# Sequence changes in a nanobody against an Exiguobacterium permease

The target was a permease from Exiguobacterium, possibly a single domain of it: MISRFDLDKVIVAGTCAGIDDTYSHLDVIVPHRAVQYDYTVKEVEPLIKQSFIVDIPLAHYGNDFFTGTIATADRAVVMWKDYVELNEHGITIADTEAGAIAYICKKNGVECIIVKGISDFPTDERNTNPVDSNMEQINVYIANTPKVMNKIFDDYLIRFI

Starting nanobody, numbered sequentially along the chain: QVQLVESGGGLVQAGGSLRLSCAASGRDSDRLPIGWFRQAPGKEREIVGAIGGRSGTTYYADSVRGRVTISRDYAQNTVYLQMNSLKPEDTAVYYCAASRTPYPGDLRDPSFANYWGQGTQVTVSS

In silico complex, binder last:
């Protein structure tokens, strides 16, 4: 959220879905790149909207945290198909907010740092009913969200203030 | 901090084989992608290949494809580079490196390597 409170930096903290097998539940990722992804449009168009890509310089904050590419869409990534296609395009985590916020910050000359914790992974629907897969992922998300937020605030946020 | 220690280098005749080891330690080191690089005298450091943290997915540079195999022993947290049919042009210092950026293929750009070993010399005589 950009505010009129004399901000020179925005920190987006929250949860994300894991897209890459390097990560585990509750890992904290600080993306070096944010993109926007239109789930509806991918049936007709390329997956990533090139004009909305934001590179995030992180070198001056250190090198001992996970990095990656976050994709933002208007709905959660809950299907195996989305996982595979996103990962093939170099996307490693997904959410519903950070890419749009980063883009707005870039347009306004405001530094944006994204700090996300893995709450869930898309379920492999080849072996499950899609409705059951969605409910399983939501239940894991609910259980992990408080743990993610505690870890971000306790161990990560200070690095970027 | 991640620490990486290479071993297994030495002198070998052309056509021979050699196995290099990269012992990793430190936080998260068992799940980071690990790459092997080499640097011949007067040349820039180049990737040989890489292996993913948990998937075991591998990448090999075209110049060595078919002659090298990268494997990972998770119990000992060690990555191996097996090199066969060695040629004099394989003479170089070989380095392992670890990355907190997930794809092993991203290590084609060495700037994505966060941690480096000290290197081990491989010399292939004709």
């Amino acid at each position: 959220m950009i505010s009129r409170f004399d901000l020179d930096k925005v920190i987006v903290a929250g949860t994300c879905a894991g897209i890459d097998d390097t990560y585990s539940h509750l890992d904290v990722i600080v993306p070096h790149r944010a993109v926007q992804y239109d789930y509806t449009v991918k049936e007709v168009e390329p997956l990533i909207k090139q004009s909305f890509i934001v590179d995030i310089p992180l070198a001056h904050y250190g090198n001992d945290f996970f990095t990656g590419t976050i994709a933002t869409a208007d709905r959660a990534v809950v299907m195996w198909k989305d996982y595979v296609e996103l990962n093939e395009h170099g996307i490693t985590i997904a959410d519903t907010e950070a890419g749009a916020i980063a883009y707005i910050c870039k347009k306004n000359g405001v530094e944006c740092i994204i700090v996300k914790g893995i709450s869930d992974f898309p379920t492999d629907e080849r072996n499950t009913n899609p409705v059951d897969s969605n409910m399983e992922q939501i239940n894991v998300y609910i259980a992990n969200t408080p743990k993610v937020m505690n870890k971000i605030f306790d161990d990560y946020l200070i690095r970027f203030i | 901090q991640v620490q990486l220690v290479e071993s297994g280098g030495g002198l070998v005749q052309a056509g021979g084989s050699l196995r290099l080891s990269c012992a990793a330690s430190g936080r998260d080191s068992d799940r980071l992608p690990i790459g092997w690089f080499r640097q011949a005298p007067g040349k820039e450091r180049e990737i040989v290949g890489a292996i993913g943290g948990r998937s075991g997915t591998t990448y090999y540079a075209d110049s060595v494809r078919g002659r090298v195999t990268i494997s990972r022993d998770y119990a000992q947290n060690t990555v191996y580079l097996q090199m066969n049919s060695l040629k004099p042009e394989d003479t170089a210092v070989y380095y392992c490196a670890a990355s907190r950026t997930p794809y092993p293929g991203d290590l084609r750009d060495p700037s994505f390597a966060n941690y480096w070993g000290q290197g081990t010399q491989v010399t292939v005589s004709s």

All structures and binding outcomes here are computational predictions, and none has been measured.

## 1. P33->D

Mutating P33->D in CDR1 reduced predicted binding. The proline had made no persistent target contact, and the variant could not be placed reliably, so contacts do not explain the loss. Proline's rigidity may have helped shape the loop.

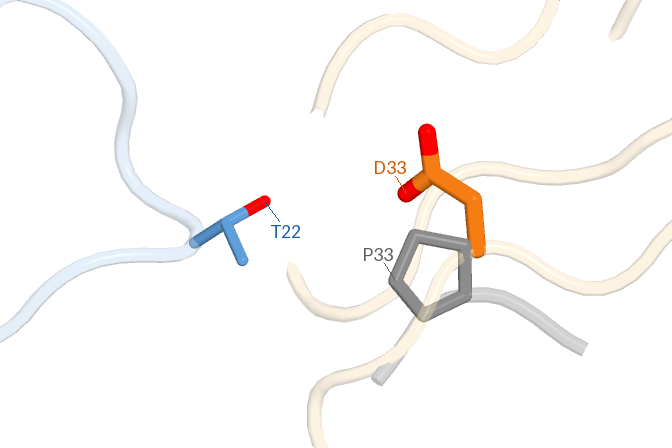
P33->D near target T22, with the old side chain in gray, the new one in orange and target residues in blue. These views use one predicted model apiece and draw its polar contacts as dashes; the text follows the consensus of the predictions, so the two can differ.

## 2. F112->L

With F112->L in CDR3, predicted binding improved. The phenylalanine had only grazed target H32, whereas leucine settled against it, perhaps because a smaller, more flexible side chain fitted better beside the histidine ring. This variant became the parent sequence.

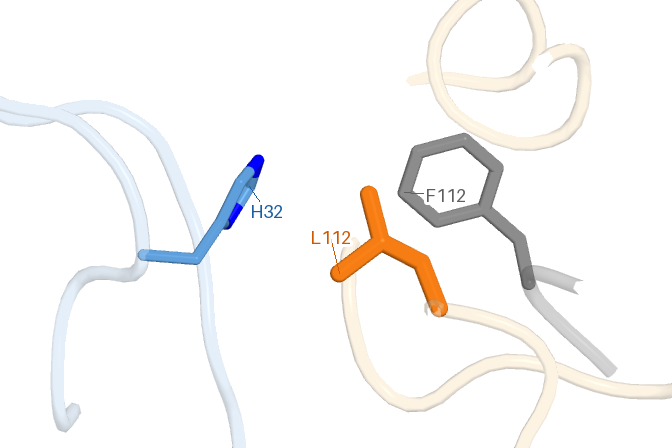
F112->L beside target H32.

## 3. R100->S and P102->Y

The CDR3 pair R100->S and P102->Y sharply reduced predicted binding. R100 had lain along target D64, F65 and F66, with a main-chain hydrogen bond to T67, while P102 nestled among target D20, T22, Y23 and T92. No dependable model of the complex emerged. Serine may have been too short or tyrosine too bulky, but their effects could not be separated.

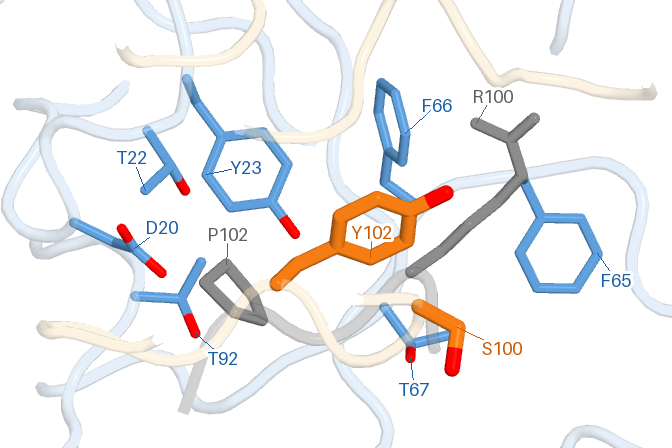
R100->S and P102->Y with target D20, T22, Y23, F65, F66, T67 and T92.

## 4. P102->V

P102->V on its own greatly improved predicted binding. Valine kept the proline's contacts and also reached target F66. Nearby, binder R100 let go of F66 and formed a salt bridge with target D64. A compact, branched hydrophobic side chain probably filled the space between target Y23 and F66 more fully than proline did. V102 joined L112 in the parent sequence.

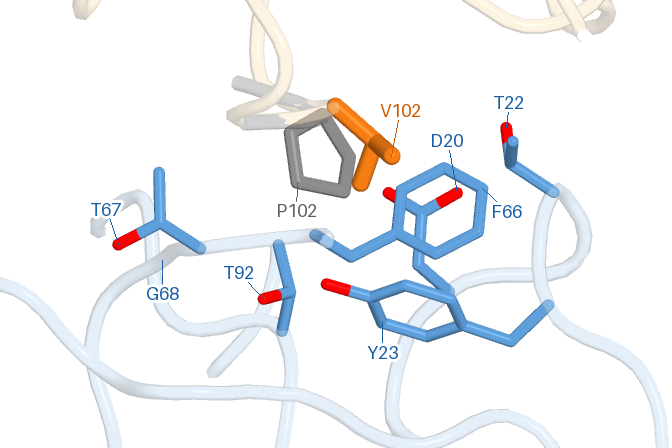
P102->V among target D20, T22, Y23, F66, T67, G68 and T92.

## 5. Y103->A

Trimming a CDR3 side chain with Y103->A left predicted binding much reduced. The tyrosine had rested on target G90, and without it the nanobody's position became uncertain. Glycine leaves its backbone exposed for a flat ring to cover, which alanine was presumably too small to do.

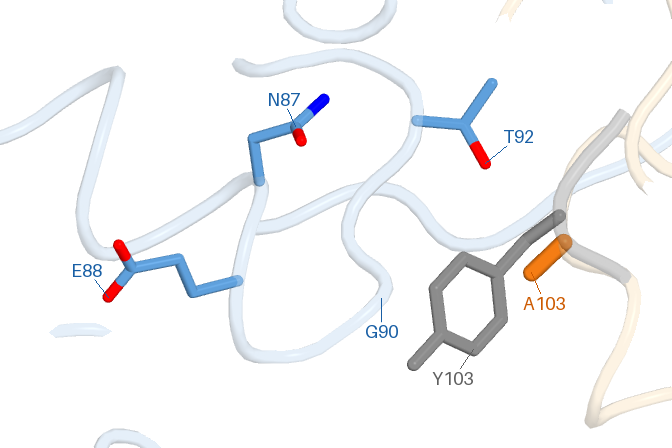
Y103->A near target N87, E88, G90 and T92.

## 6. R100->H and Y103->T

Predicted binding was heavily reduced by R100->H together with Y103->T, both in CDR3. Besides its salt bridge and its contacts with target F65 and T67, R100 had hydrogen-bonded to the backbone of target N63. Histidine is shorter and mostly uncharged, and threonine offers no ring to cover target G90. Either could have been responsible, and the variant gave no trustworthy structure to examine.

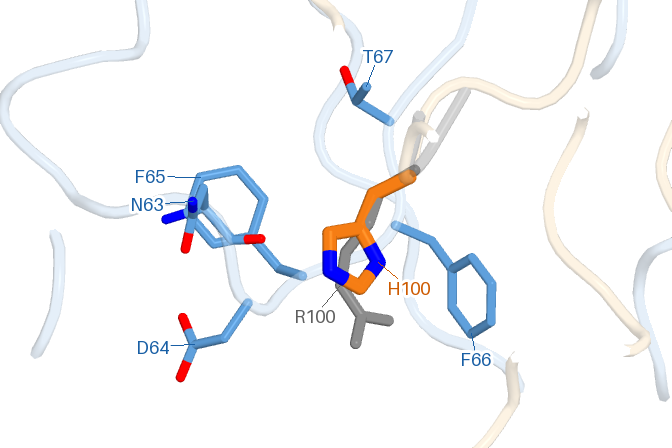
R100->H with target N63, D64, F65, F66 and T67.

## 7. T101->G

The CDR3 mutation T101->G strongly reduced predicted binding. Threonine had only brushed target H32, T67 and G68, and glycine instead made a backbone hydrogen bond to target Y23. The changes spread widely. Binder R31 gained a hydrogen bond to target S24, and R54 and S55 in CDR2 engaged target D21. However, R54 lost its bond to the backbone of target T22, and binder R27 and R100 lost their salt bridges to target D64. Glycine may have loosened CDR3 and let the interface shift.

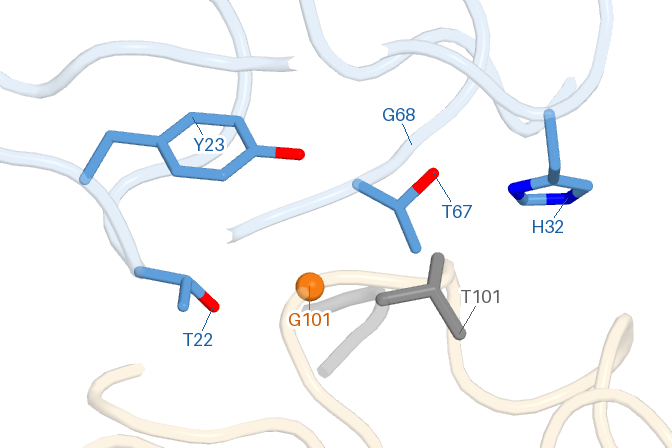
T101->G with target T22, Y23, H32, T67 and G68.

## 8. R31->H and V102->F

Combining R31->H in CDR1 with V102->F in CDR3 reduced predicted binding severely. R31 had formed a salt bridge with target D27, hydrogen-bonded to the backbone of target T22, and leaned on T22 and F66. The variant had no well-defined placement. Histidine would struggle to match arginine's reach and charge, and phenylalanine may have overfilled the valine's site, but neither was tested alone.

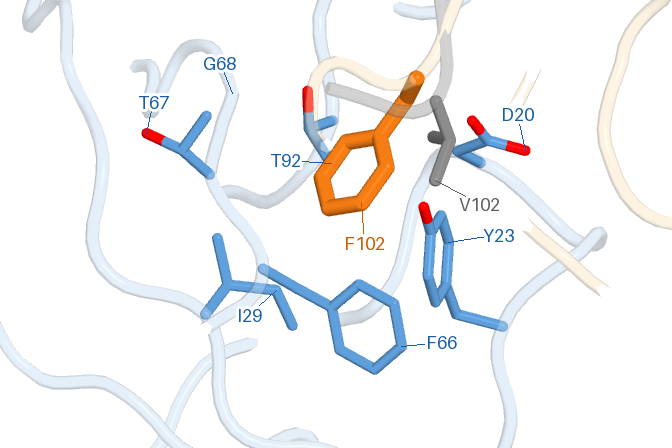
V102->F among target D20, Y23, I29, F66, T67, G68 and T92.

## 9. V102->H

For V102->H, predicted binding was greatly reduced. The valine had been surrounded by target D20, T22, Y23, F66 and T92, and no convincing complex was modelled with histidine there. Together with the tyrosine and phenylalanine variants, this suggested a site with room for proline or valine but not for an aromatic ring.

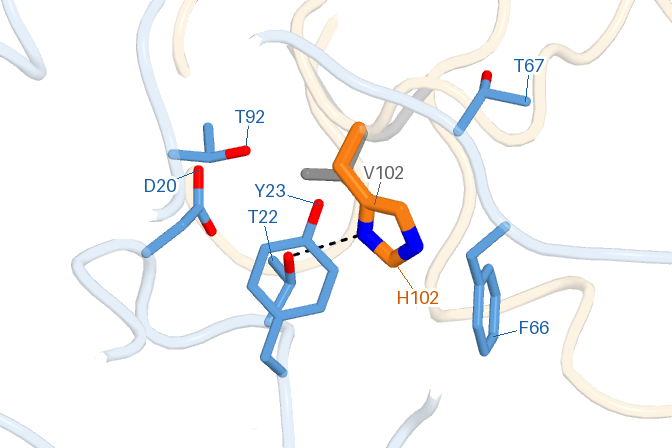
V102->H among target D20, T22, Y23, F66, T67 and T92.

## 10. L112->V

Shortening the side chain through L112->V markedly reduced predicted binding. Leucine had sat against target H32, while the valine variant could not be positioned with any certainty. Since leucine had also outdone phenylalanine, shape probably mattered more than hydrophobicity alone, with valine too short and the ring an awkward fit.

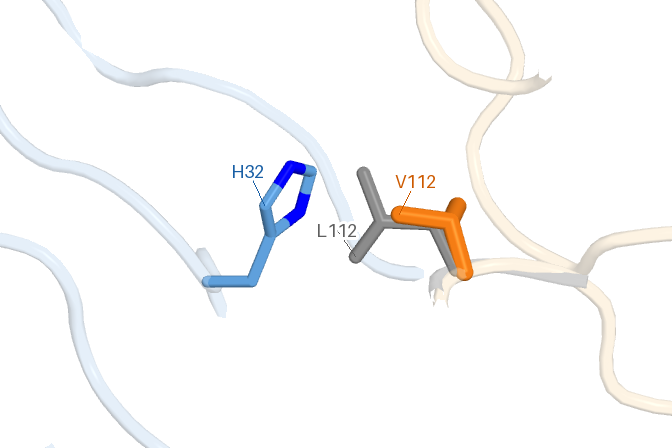
L112->V beside target H32.

## 11. D28->N

D28->N in CDR1 left predicted binding far below that of the parent sequence. The aspartate had touched target F66, and the variant's arrangement on the target was unresolved. Asparagine is nearly the same size, so that contact hardly explains the result. The negative charge may have helped organize a loop that also carries R27 and R31.

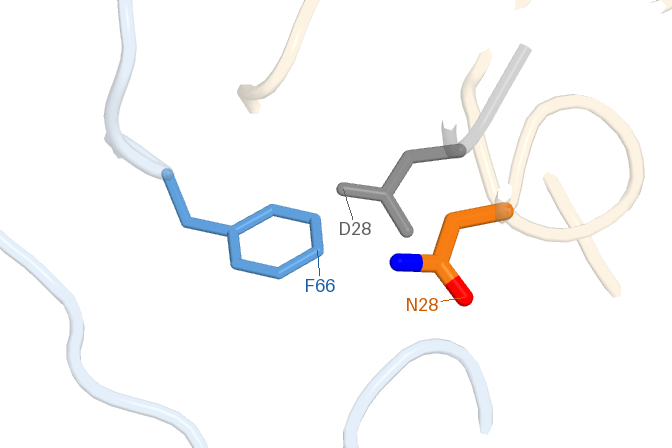
D28->N beside target F66.

## 12. Y115->A

Predicted binding was reduced with Y115->A, at the end of CDR3. The tyrosine had lain against target N63 and hydrogen-bonded to its backbone, while alanine made no lasting contact. Binder R54 picked up a contact with target D21, which apparently did not make up for the missing ring and hydrogen bond.

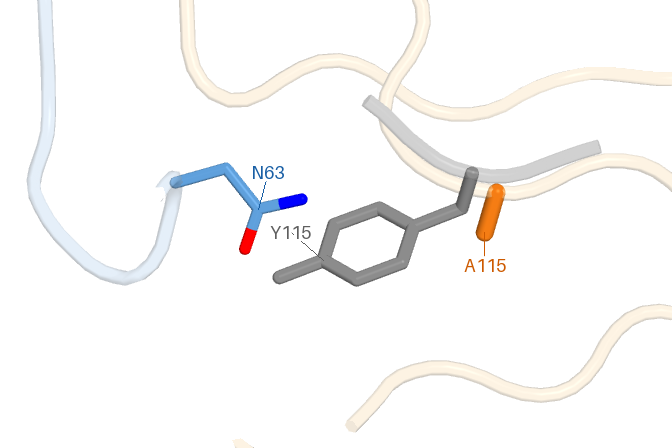
Y115->A beside target N63.

## 13. T101->D and Y103->W

Together, T101->D and Y103->W in CDR3 improved predicted binding. Aspartate turned threonine's glancing contacts with target H32, T67 and G68 into close ones and hydrogen-bonded to H32, a natural partner for a carboxylate. Tryptophan kept the contact with target G90, spread onto H89 and T92, and hydrogen-bonded to the backbone of N87, as suits a broad ring bearing an NH donor.

The gain came despite binder R27 and R100 losing their salt bridges to target D64, so those bridges appeared dispensable. Neither mutation could be credited separately, and both entered the parent sequence.

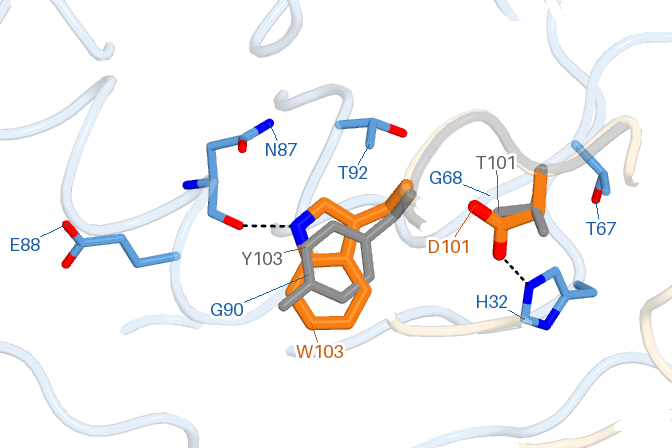
T101->D and Y103->W with target H32, T67, G68, N87, E88, G90 and T92.

## 14. L32->M

L32->M in CDR1 substantially reduced predicted binding. Leucine had pressed against target F66, a contact methionine did not sustain. Binder R54 also lost its hydrogen bond to the backbone of target T22, and binder D101 lost its packing against target H32 and G68. The branched leucine may have braced the neighbouring loops better than flexible methionine could.

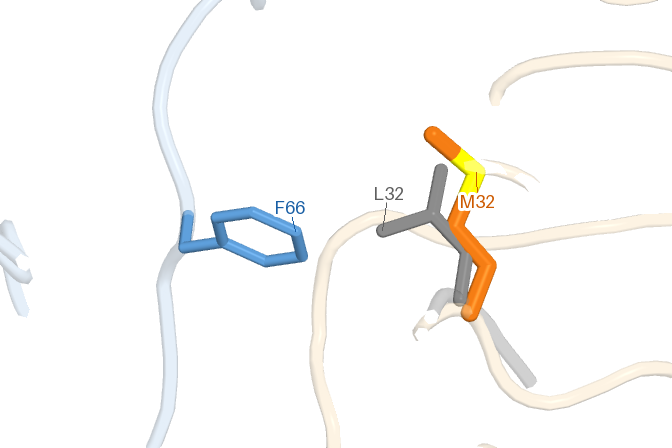
L32->M beside target F66.

## 15. D30->S

After D30->S in CDR1, predicted binding was considerably reduced. Neither residue contacted the target consistently, yet binder W103 lost its contact with target T92, and binder Y115 its hydrogen bond to the backbone of target N63. The effect was presumably indirect, perhaps through loop conformation.

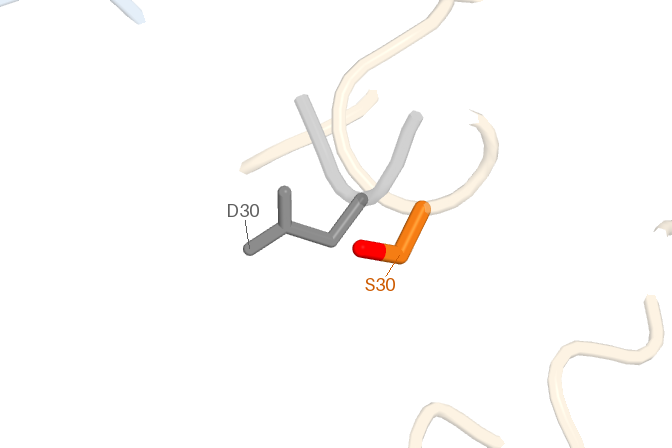
D30->S, with no target residue close enough to be drawn.

## 16. I34->M

I34->M in CDR1 left predicted binding essentially unchanged. Neither side chain made a stable target contact, and one hydrophobic residue probably served as well as the other. The parent sequence kept I34.

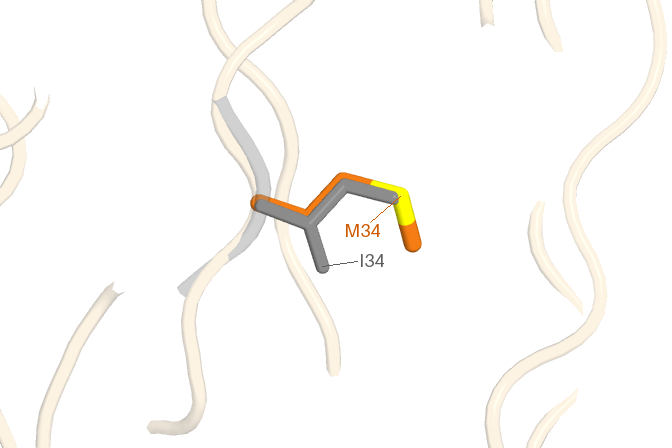
I34->M, with no target residue near enough to show.

## The final design and the target's preferences

Variant 13 was the best overall, carrying T101->D, P102->V, Y103->W and F112->L. Its interface was modelled with confidence, and its predicted binding was greatly improved over the start.

Final sequence: QVQLVESGGGLVQAGGSLRLSCAASGRDSDRLPIGWFRQAPGKEREIVGAIGGRSGTTYYADSVRGRVTISRDYAQNTVYLQMNSLKPEDTAVYYCAASRDVWPGDLRDPSLANYWGQGTQVTVSS

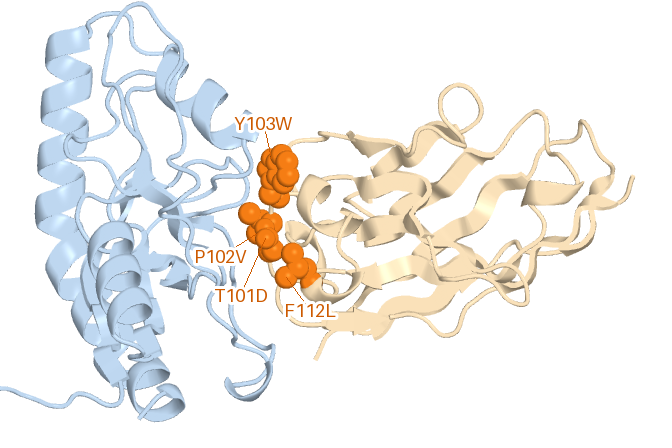
The whole final complex, with the target in pale blue, the nanobody in pale orange and side chains that differ from the start as orange spheres.

The predictions favor an interface centred on binder positions 100 to 103. Position 102 did best with a compact hydrophobic valine between target Y23 and F66. Position 103 favored a large aromatic ring over target G90, with tryptophan performing best alongside an aspartate at 101 that bonded to target H32. Further along CDR3, leucine at 112 suited H32, and tyrosine at 115 suited target N63.

Around this core, the models favor keeping binder D28 and L32 against target F66. They also support retaining the long arginines, R31 by target D27, R54 by target T22 and S24, and R100 along target N63 to T67, although none was mutated alone. They argue against aromatic rings at 102, glycine at 101, and smaller replacements for the favored residues at 103, 112 and 115. They also discourage changing binder D30 or P33, which mattered despite having no steady contact with the target.